The target is a bacterial DUF1902 domain-containing protein.

Target sequence: MRQVTVSAFWDDEANVWVAESDDVPGLVTEAESIEKLTQKLQVLIPELIGLAGGRHELADVHLRIERHLELAV

Starting antibody Fv, numbered sequentially along each chain: VH: EVQLQQSGPELVKPGASVKISCKASGYTFTSRHTNWVKQSHGKSLEWIGDIDRLYGETSYNQKFKARATLTVDKSSSTAYMELRSLTSEDSAVYYCVKKIPDPEDGLQAIVWGTGTTVTVSS VL: DIVMTQSPASLAVSLGQRATISCRASKSVAINGINVLHWYQQKPGQPPKLLIYLGTRLASGVPVRFSGSGSGTDFTLNIHPVEEEDVATYYCQHTVKGPQTFGSGTKLEIK

Here is the predicted structure of the unmutated complex.
Amino acid sequence: MRQVTVSAFWDDEANVWVAESDDVPGLVTEAESIEKLTQKLQVLIPELIGLAGGRHELADVHLRIERHLELAV
Amino acid sequence: EVQLQQSGPELVKPGASVKISCKASGYTFTSRHTNWVKQSHGKSLEWIGDIDRLYGETSYNQKFKARATLTVDKSSSTAYMELRSLTSEDSAVYYCVKKIPDPEDGLQAIVWGTGTTVTVSS
Amino acid sequence: DIVMTQSPASLAVSLGQRATISCRASKSVAINGINVLHWYQQKPGQPPKLLIYLGTRLASGVPVRFSGSGSGTDFTLNIHPVEEEDVATYYCQHTVKGPQTFGSGTKLEIK
């Protein structure tokens, strides 16, 4: 099983989640919500991995999500 | 259309420092990383380093590590490169470079800044 | 460091013919089978413009007469047919890891 880590961060200028991965070079995408981001990843990751021309069984995708909040205390 | 707008040309003396800005415009989003590239005499391209705007983490080409500092502004679309202890060999055009989703297929585009000419003269 | 060796340094081609530019990496530029190699066109006074990314994918808005091939360490940029507007310098680059090095460039001219 191929292991893939995707990192997502919130872009407060664009109001979207931005995703990148060192395991899947060329993955640069965004979405309004994590649910929509996941839907995009399900399409884009196989397409990018398919550039290798290999047939693979499964990929285990670990999605790491980070957002910074500034709160008055 | 995404554009990376860089600060204007710099004429500086040896031993001085220069700080170049790079601001994205006309975009809905850009990737976390801003890369910096030096082009000497209109030919030789050298990667200087990159900065991750989310964490502020940097990676440098060892050639530049002692003299270069990459930063980002908290207000977000502006990255900076400072180069210290300038010599005539630093006279070059400097570019910022970012990846974005390709607008047609959603995969990848690589966008280069407008370039900043630095001239180091006595 | 991964060294990118680009050849030839200059190339003169007749209009309508094929131009072939080679780029060789000292180590594989593949991550999980994805070739992390890009081709750029640069005209005087302009920043580089992306032509081909990930070895073979045509960038948006780039004419289909540009094509990339190769894998691992050996890559080729083809221009067919060559047009007047293709007079420029061409660079390959890997972005596998730092330093993200470039080839030395190939200057294309029309003969």

All structures and outcomes here were computed, so each change in binding reflects a model's assessment of the interface rather than a measurement.

## Round 1: heavy I100L + light R57N

Heavy I100, in CDR-H3, grazed target V28, while light R57, in CDR-L2, formed a salt bridge with target E47 and lay against L51. The variant scored level with the starting design, which remained the incumbent. Light N57 kept the L51 contact without the salt bridge, suggesting that this charge pair was dispensable. Heavy L100 stayed peripheral, and heavy H33 lost its hydrogen bond to target E20.

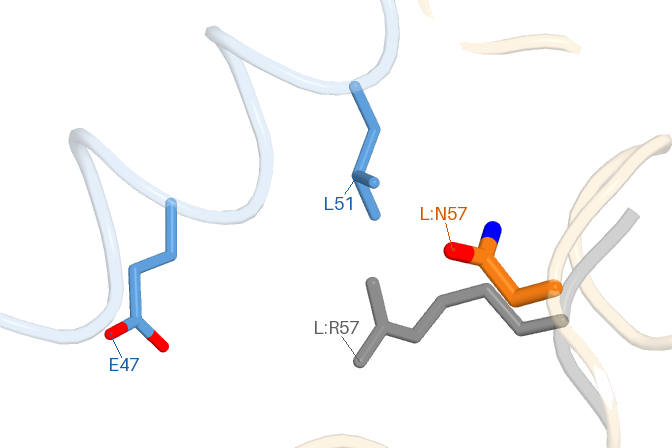
Light R57N beside target E47 and L51, with the old side chain gray, the new one orange and target residues blue. In every panel, a dashed line is a polar contact in that particular model; the text counts only contacts that most of the models share.

## Round 2: light G33A + L54D

Light G33, in CDR-L1, skimmed target L51 and A52, and light L54, in CDR-L2, rested on L51. The modelled interaction was essentially unchanged. Light D54 had no lasting contact and light A33 only brushed target R2. New hydrogen bonds, from heavy K99 to the target P25 backbone and from the light N32 backbone to R2, may have offset the lost packing.

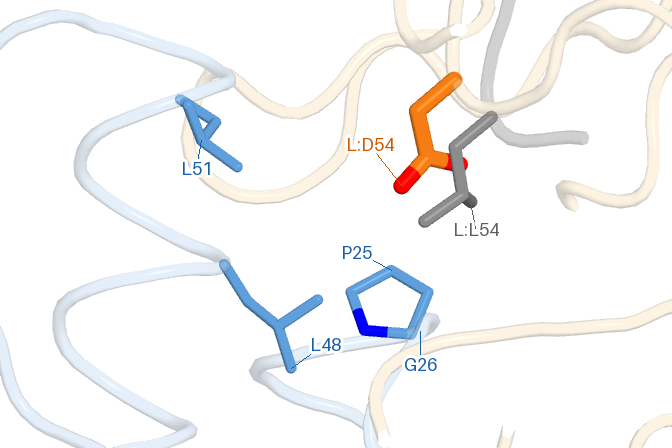
Light L54D with target P25, G26, L48 and L51.

## Round 3: light G33N + L54I

The same two residues, both near target L51, now became asparagine and isoleucine. This pair performed like the incumbent in silico. Light N33 grazed target R2 and I49, light I54 grazed P25, G26 and L48, and light R57 came off L51. Close packing on target L51 appeared to matter little.

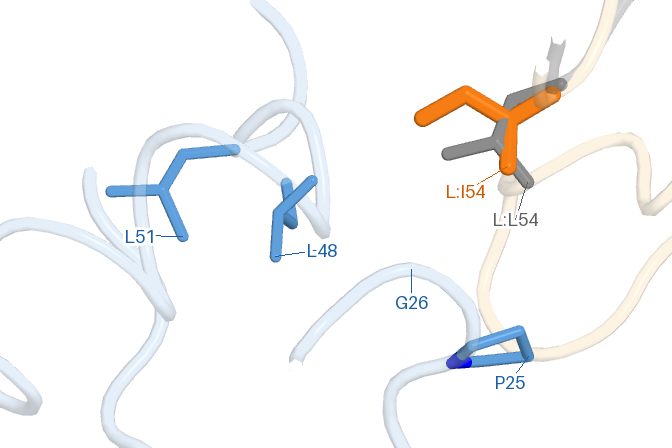
Light L54I with target P25, G26, L48 and L51.

## Round 4: heavy Y55F + heavy L107V + light I31K

Heavy Y55, in CDR-H2, touched and hydrogen-bonded to target E66. Heavy L107, in CDR-H3, sat on target L48, and light I31, in CDR-L1, on P25. Predicted binding held steady. Without the hydroxyl, heavy F55 retained only a glancing contact with E66. Heavy V107 still reached L48, while light K31 kept P25 and added a hydrogen bond to the target D22 backbone, perhaps in compensation.

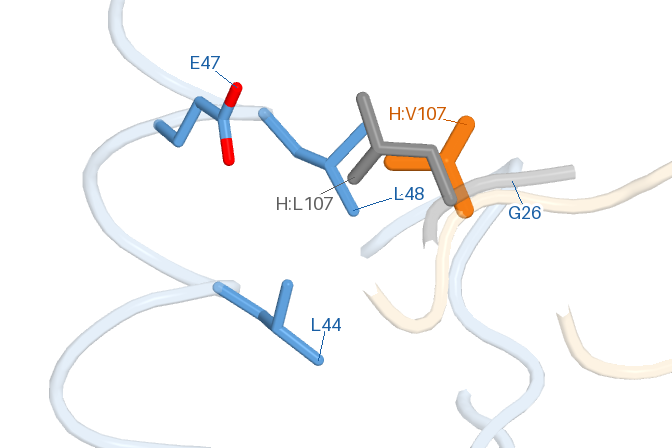
Heavy L107V with target G26, L44, E47 and L48.

## Round 5: heavy R32Y + light L54V

Heavy R32, in CDR-H1, lay across target F9 and E20 and hydrogen-bonded to E20 through its backbone. Light L54 touched target L51. The variant underperformed in silico and was dropped. Light V54 kept L51, but heavy Y32 traded F9 for target V18 while still bonding to E20. Heavy Y55 and L107 lost their packing against target E66 and L48, so the rigid ring may have disturbed how the heavy chain sat.

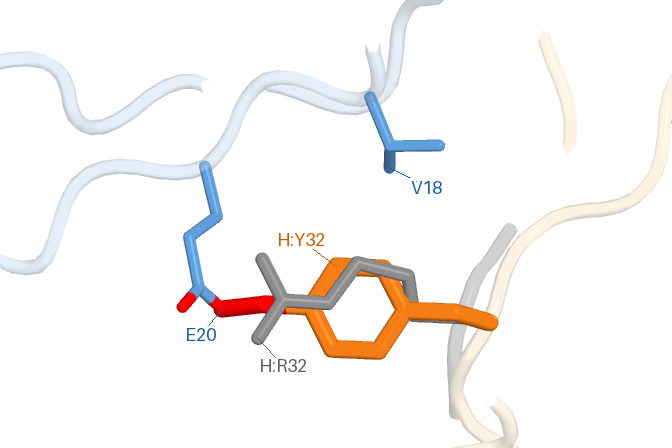
Heavy R32Y near target V18 and E20, with the old binder laid onto the new pose.

## Round 6: heavy S31A + heavy Y55W + light G33S

Heavy S31, in CDR-H1, brushed target E20 and V28, heavy Y55 bonded to E66, and light G33 skimmed L51 and A52. The result scored neither above nor below the incumbent. Heavy A31 lost contact, and light S33 just reached target R2. Heavy W55 spanned target F9 and E66, its broader ring plausibly making up for the missing hydrogen bond.

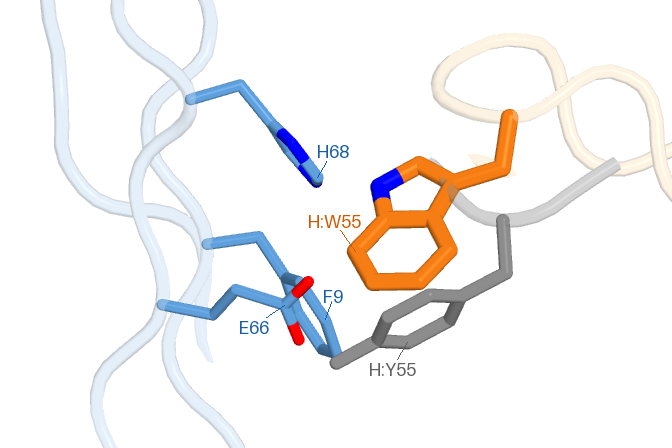
Heavy Y55W with target F9, E66 and H68.

## Round 7: heavy G106E + heavy L107T + light L54V

Heavy G106, in CDR-H3, lightly touched target V28 and L44, heavy L107 covered L48, and light L54 met L51. The complex was predicted to be about as stable as before. Heavy E106 formed a salt bridge with target K40, and heavy T107 kept L48 while bonding backbone to backbone with V28. Against that, heavy R32 and H33 loosened their hold on target E20. Light V54 made only faint contacts, and its tolerance here pointed toward heavy R32Y as the liability in round 5.

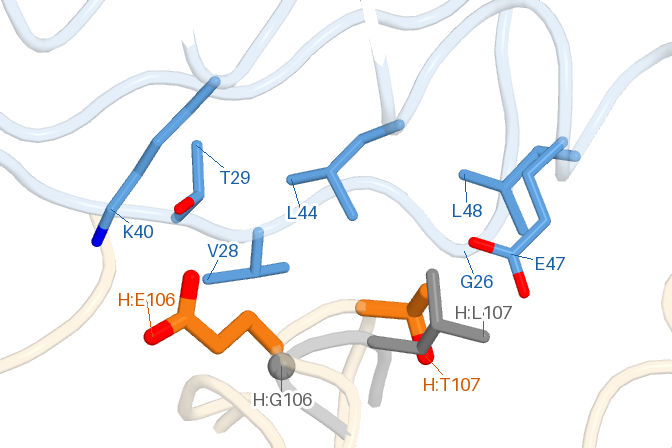
Heavy L107T + G106E with target V28, K40, L44 and L48.

## Round 8: heavy R53Q + L54E

In CDR-H2, heavy R53 formed a salt bridge with target D11 and heavy L54 leaned on target F9. The changes were predicted to destabilize the complex and were discarded. Neither new residue held a contact, the pose shifted, and heavy-chain contacts with target E20 and E30 fell away. Removing a positive charge and adding a negative one probably suited this acidic surface poorly.

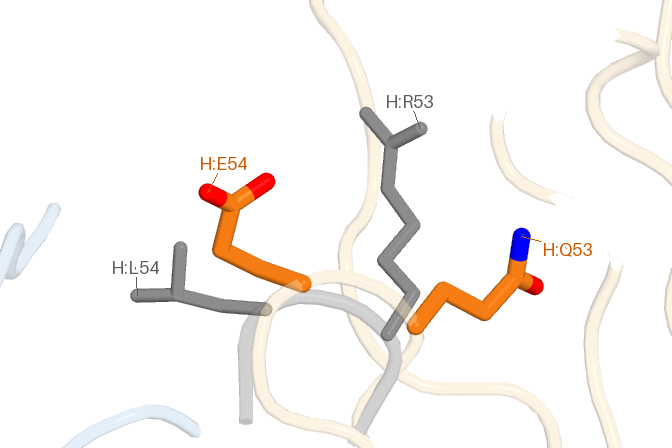
Heavy L54E + R53Q, with the old binder laid onto the new pose and no target residue near enough to draw.

## Round 9: heavy R32S + R53A + P101Q

Heavy R32 engaged target F9 and E20, heavy R53 paired with D11, and heavy P101, in CDR-H3, nestled against V28. The variant scored far below the incumbent. It could not be placed reliably on the target, so its contacts were unknown. Losing both arginines and a loop-stiffening proline may have removed too much support at once.

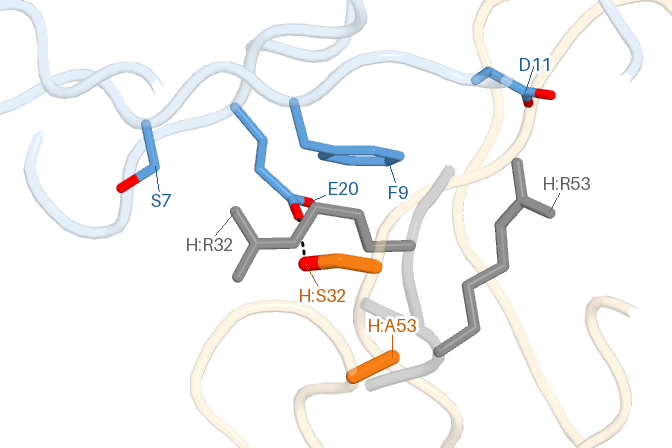
Heavy R32S + R53A with target S7, F9, D11 and E20.

## Round 10: heavy P101Y + light N32D

Heavy P101 rested on target V28, and light N32, in CDR-L1, hydrogen-bonded to the target D23 backbone. This design was expected to be a much weaker binder, and the starting design stayed. No trustworthy pose emerged. Tyrosine might have crowded the site or reshaped CDR-H3, and aspartate might have been repelled by target D22 and D23, but the two effects could not be separated.

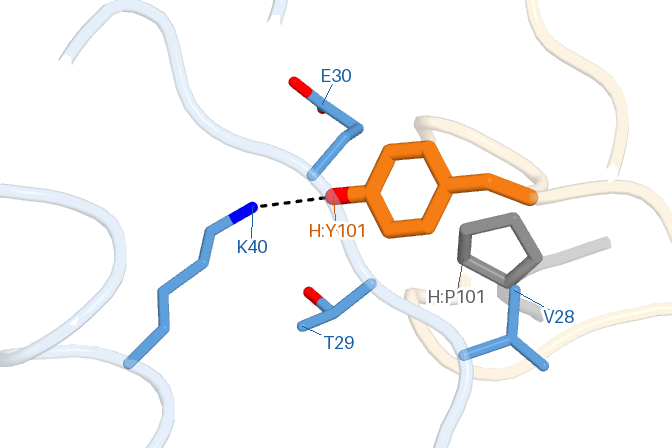
Heavy P101Y with target V28, T29, E30 and K40.

## Round 11: heavy R32K + L107I

Heavy R32 contacted target F9 and E20, and heavy L107 contacted L48. The pair outperformed the starting design in silico and became the incumbent. Heavy K32 preserved the positive charge, the F9 contact and the backbone bond to E20, while heavy I107 stayed on L48. Light I34 gained target I49 and heavy H33 lost its bond to E20, but both shifts had also occurred without benefit, so the contacts did not explain the gain.

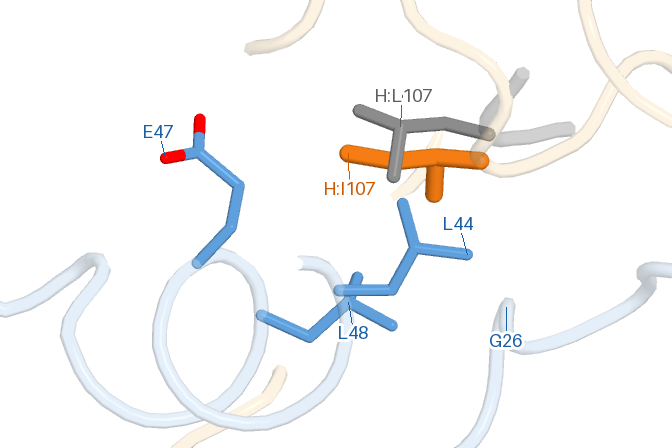
Heavy L107I with target G26, L44, E47 and L48.

## Round 12: heavy S31P + heavy Y55F + light I31A

In the new incumbent, heavy S31 grazed target E20 and V28, heavy Y55 bonded to E66, and light I31 covered D23 and P25. The modelled interaction became much weaker, and the changes were dropped. Heavy F55 still touched E66, but heavy P31 made no stable contact, its neighbor K32 lost the backbone bond to E20, and light A31 hardly reached P25. Since heavy Y55F had been tolerated earlier, a proline-distorted CDR-H1 or the shortened light side chain seemed likelier causes.

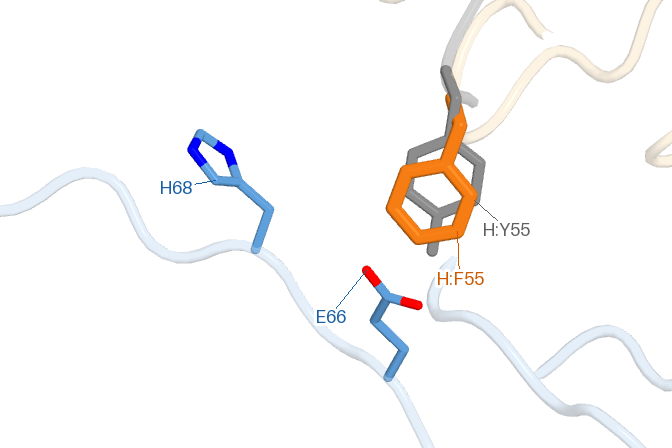
Heavy Y55F with target E66 and H68.

## Round 13: heavy Y55S + P101N + I107P

Heavy Y55, P101 and I107 lay against target E66, V28 and L48, respectively. The variant underperformed the incumbent in silico. Heavy S55 lost contact, N101 only skimmed target V28 and E30, and P107 left L48 for faint contacts with G26 and V28. The cost probably came from thinner packing across these sites.

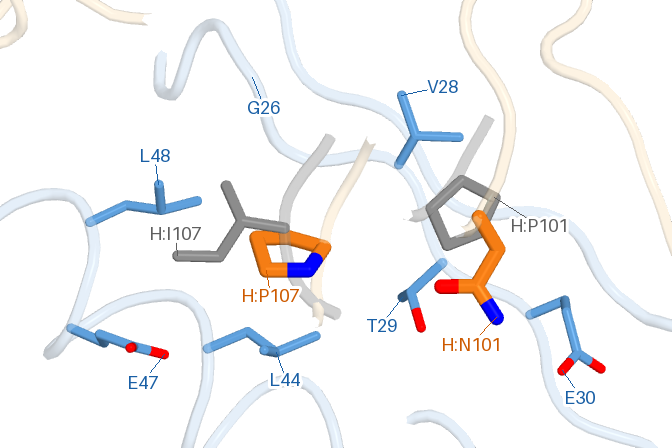
Heavy I107P + P101N with target G26, V28, E30 and L48.

## Round 14: heavy R53A + light I31L

Heavy R53 lay on target F9 and paired with D11, while light I31 touched target D23 and P25. The design was expected to be a weaker binder and was not kept. Heavy A53 contacted nothing consistently, whereas light L31 retained P25 and lost only D23. As in rounds 8 and 9, losing the arginine's salt bridge was a plausible cause.

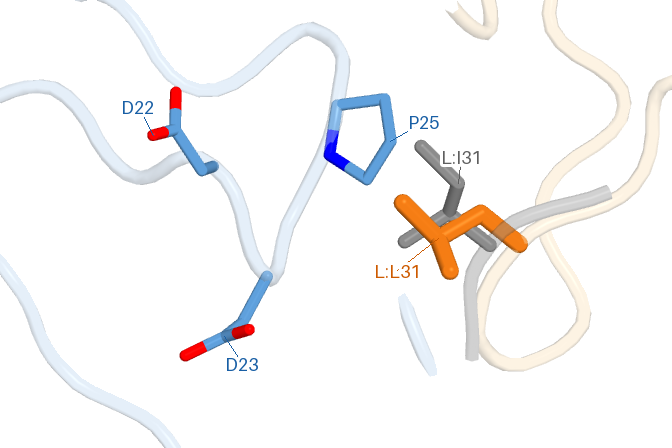
Light I31L with target D22, D23 and P25.

## Round 15: heavy F29A + G106N

Heavy F29, in CDR-H1, covered target V18, V28 and E30, while heavy G106 grazed V28 and L44. Together the changes were predicted to stabilize the complex, giving a new incumbent. Heavy A29 kept only E30, and heavy N106 hydrogen-bonded to target K40 and settled against L44. Heavy T30 and S31 gained hydrogen bonds to target D11 and E20, and heavy framework K23 formed a salt bridge with E13. Removing the ring may have let CDR-H1 sit closer, though neither change was tested alone.

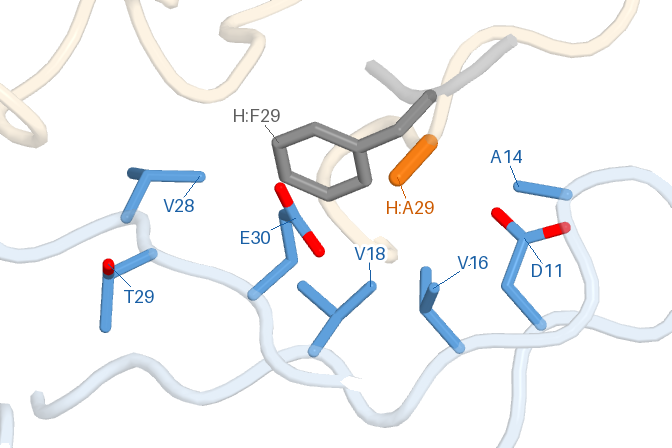
Heavy F29A with target D11, V18, V28 and E30.

## Round 16: heavy D105T + I107L + Q108E

In CDR-H3, heavy D105 brushed target L44 and heavy I107 sat on L48. Heavy Q108 lay against target G26 and V28, bonding backbone to backbone with G26. The variant scored above the incumbent and replaced it. Heavy T105, the restored L107 and E108 made the same contacts as their predecessors. Light L54 gained target P25, while heavy A29 and S31 let go of E30 and E20. These shifts offered no clear explanation.

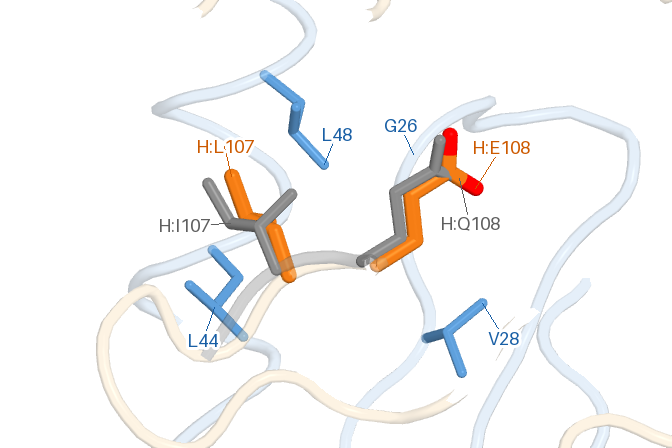
Heavy I107L + Q108E with target G26, V28, L44 and L48.

## The resulting design

The round 16 design was the best overall, scoring far above the start with a confidently modelled interface. It carried heavy F29A + R32K + D105T + G106N + Q108E and the original light chain.

Final sequence: VH: EVQLQQSGPELVKPGASVKISCKASGYTATSKHTNWVKQSHGKSLEWIGDIDRLYGETSYNQKFKARATLTVDKSSSTAYMELRSLTSEDSAVYYCVKKIPDPETNLEAIVWGTGTTVTVSS VL: DIVMTQSPASLAVSLGQRATISCRASKSVAINGINVLHWYQQKPGQPPKLLIYLGTRLASGVPVRFSGSGSGTDFTLNIHPVEEEDVATYYCQHTVKGPQTFGSGTKLEIK

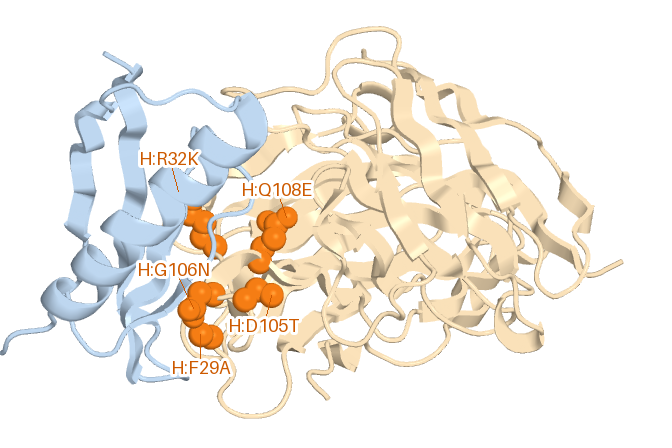
The final complex, with the target pale blue, the binder pale orange and side chains that differ from the start as orange spheres.

## What the predictions favored

Most changes were tested in groups, so individual preferences remained inferences. On the target's strands, the predictions favored arginine at heavy 53 for D11 and a long, positive side chain at heavy 32 for F9 and E20. They also favored leucine at heavy 54 for F9 and an aromatic residue at heavy 55 for E66. Alanine sufficed at heavy 29.

In CDR-H3, they favored proline at heavy 101 against target V28, asparagine at heavy 106 for K40 and L44, and a branched side chain at heavy 107 for L48. Heavy 108 held target G26 through its backbone. Around target D23 and P25, the favored design kept light N32 and the hydrophobic light I31, I34 and V36, whereas light 33, 54 and 57 tolerated substitution.

The predictions argued against replacing heavy R53 or P101, since every variant that did so scored lower. More tentatively, they disfavored tyrosine or serine at heavy 32, proline at heavy 31 or 107, very small residues at heavy 55 or light 31, and acidic residues at heavy 54 or light 32, near the target's own carboxylates.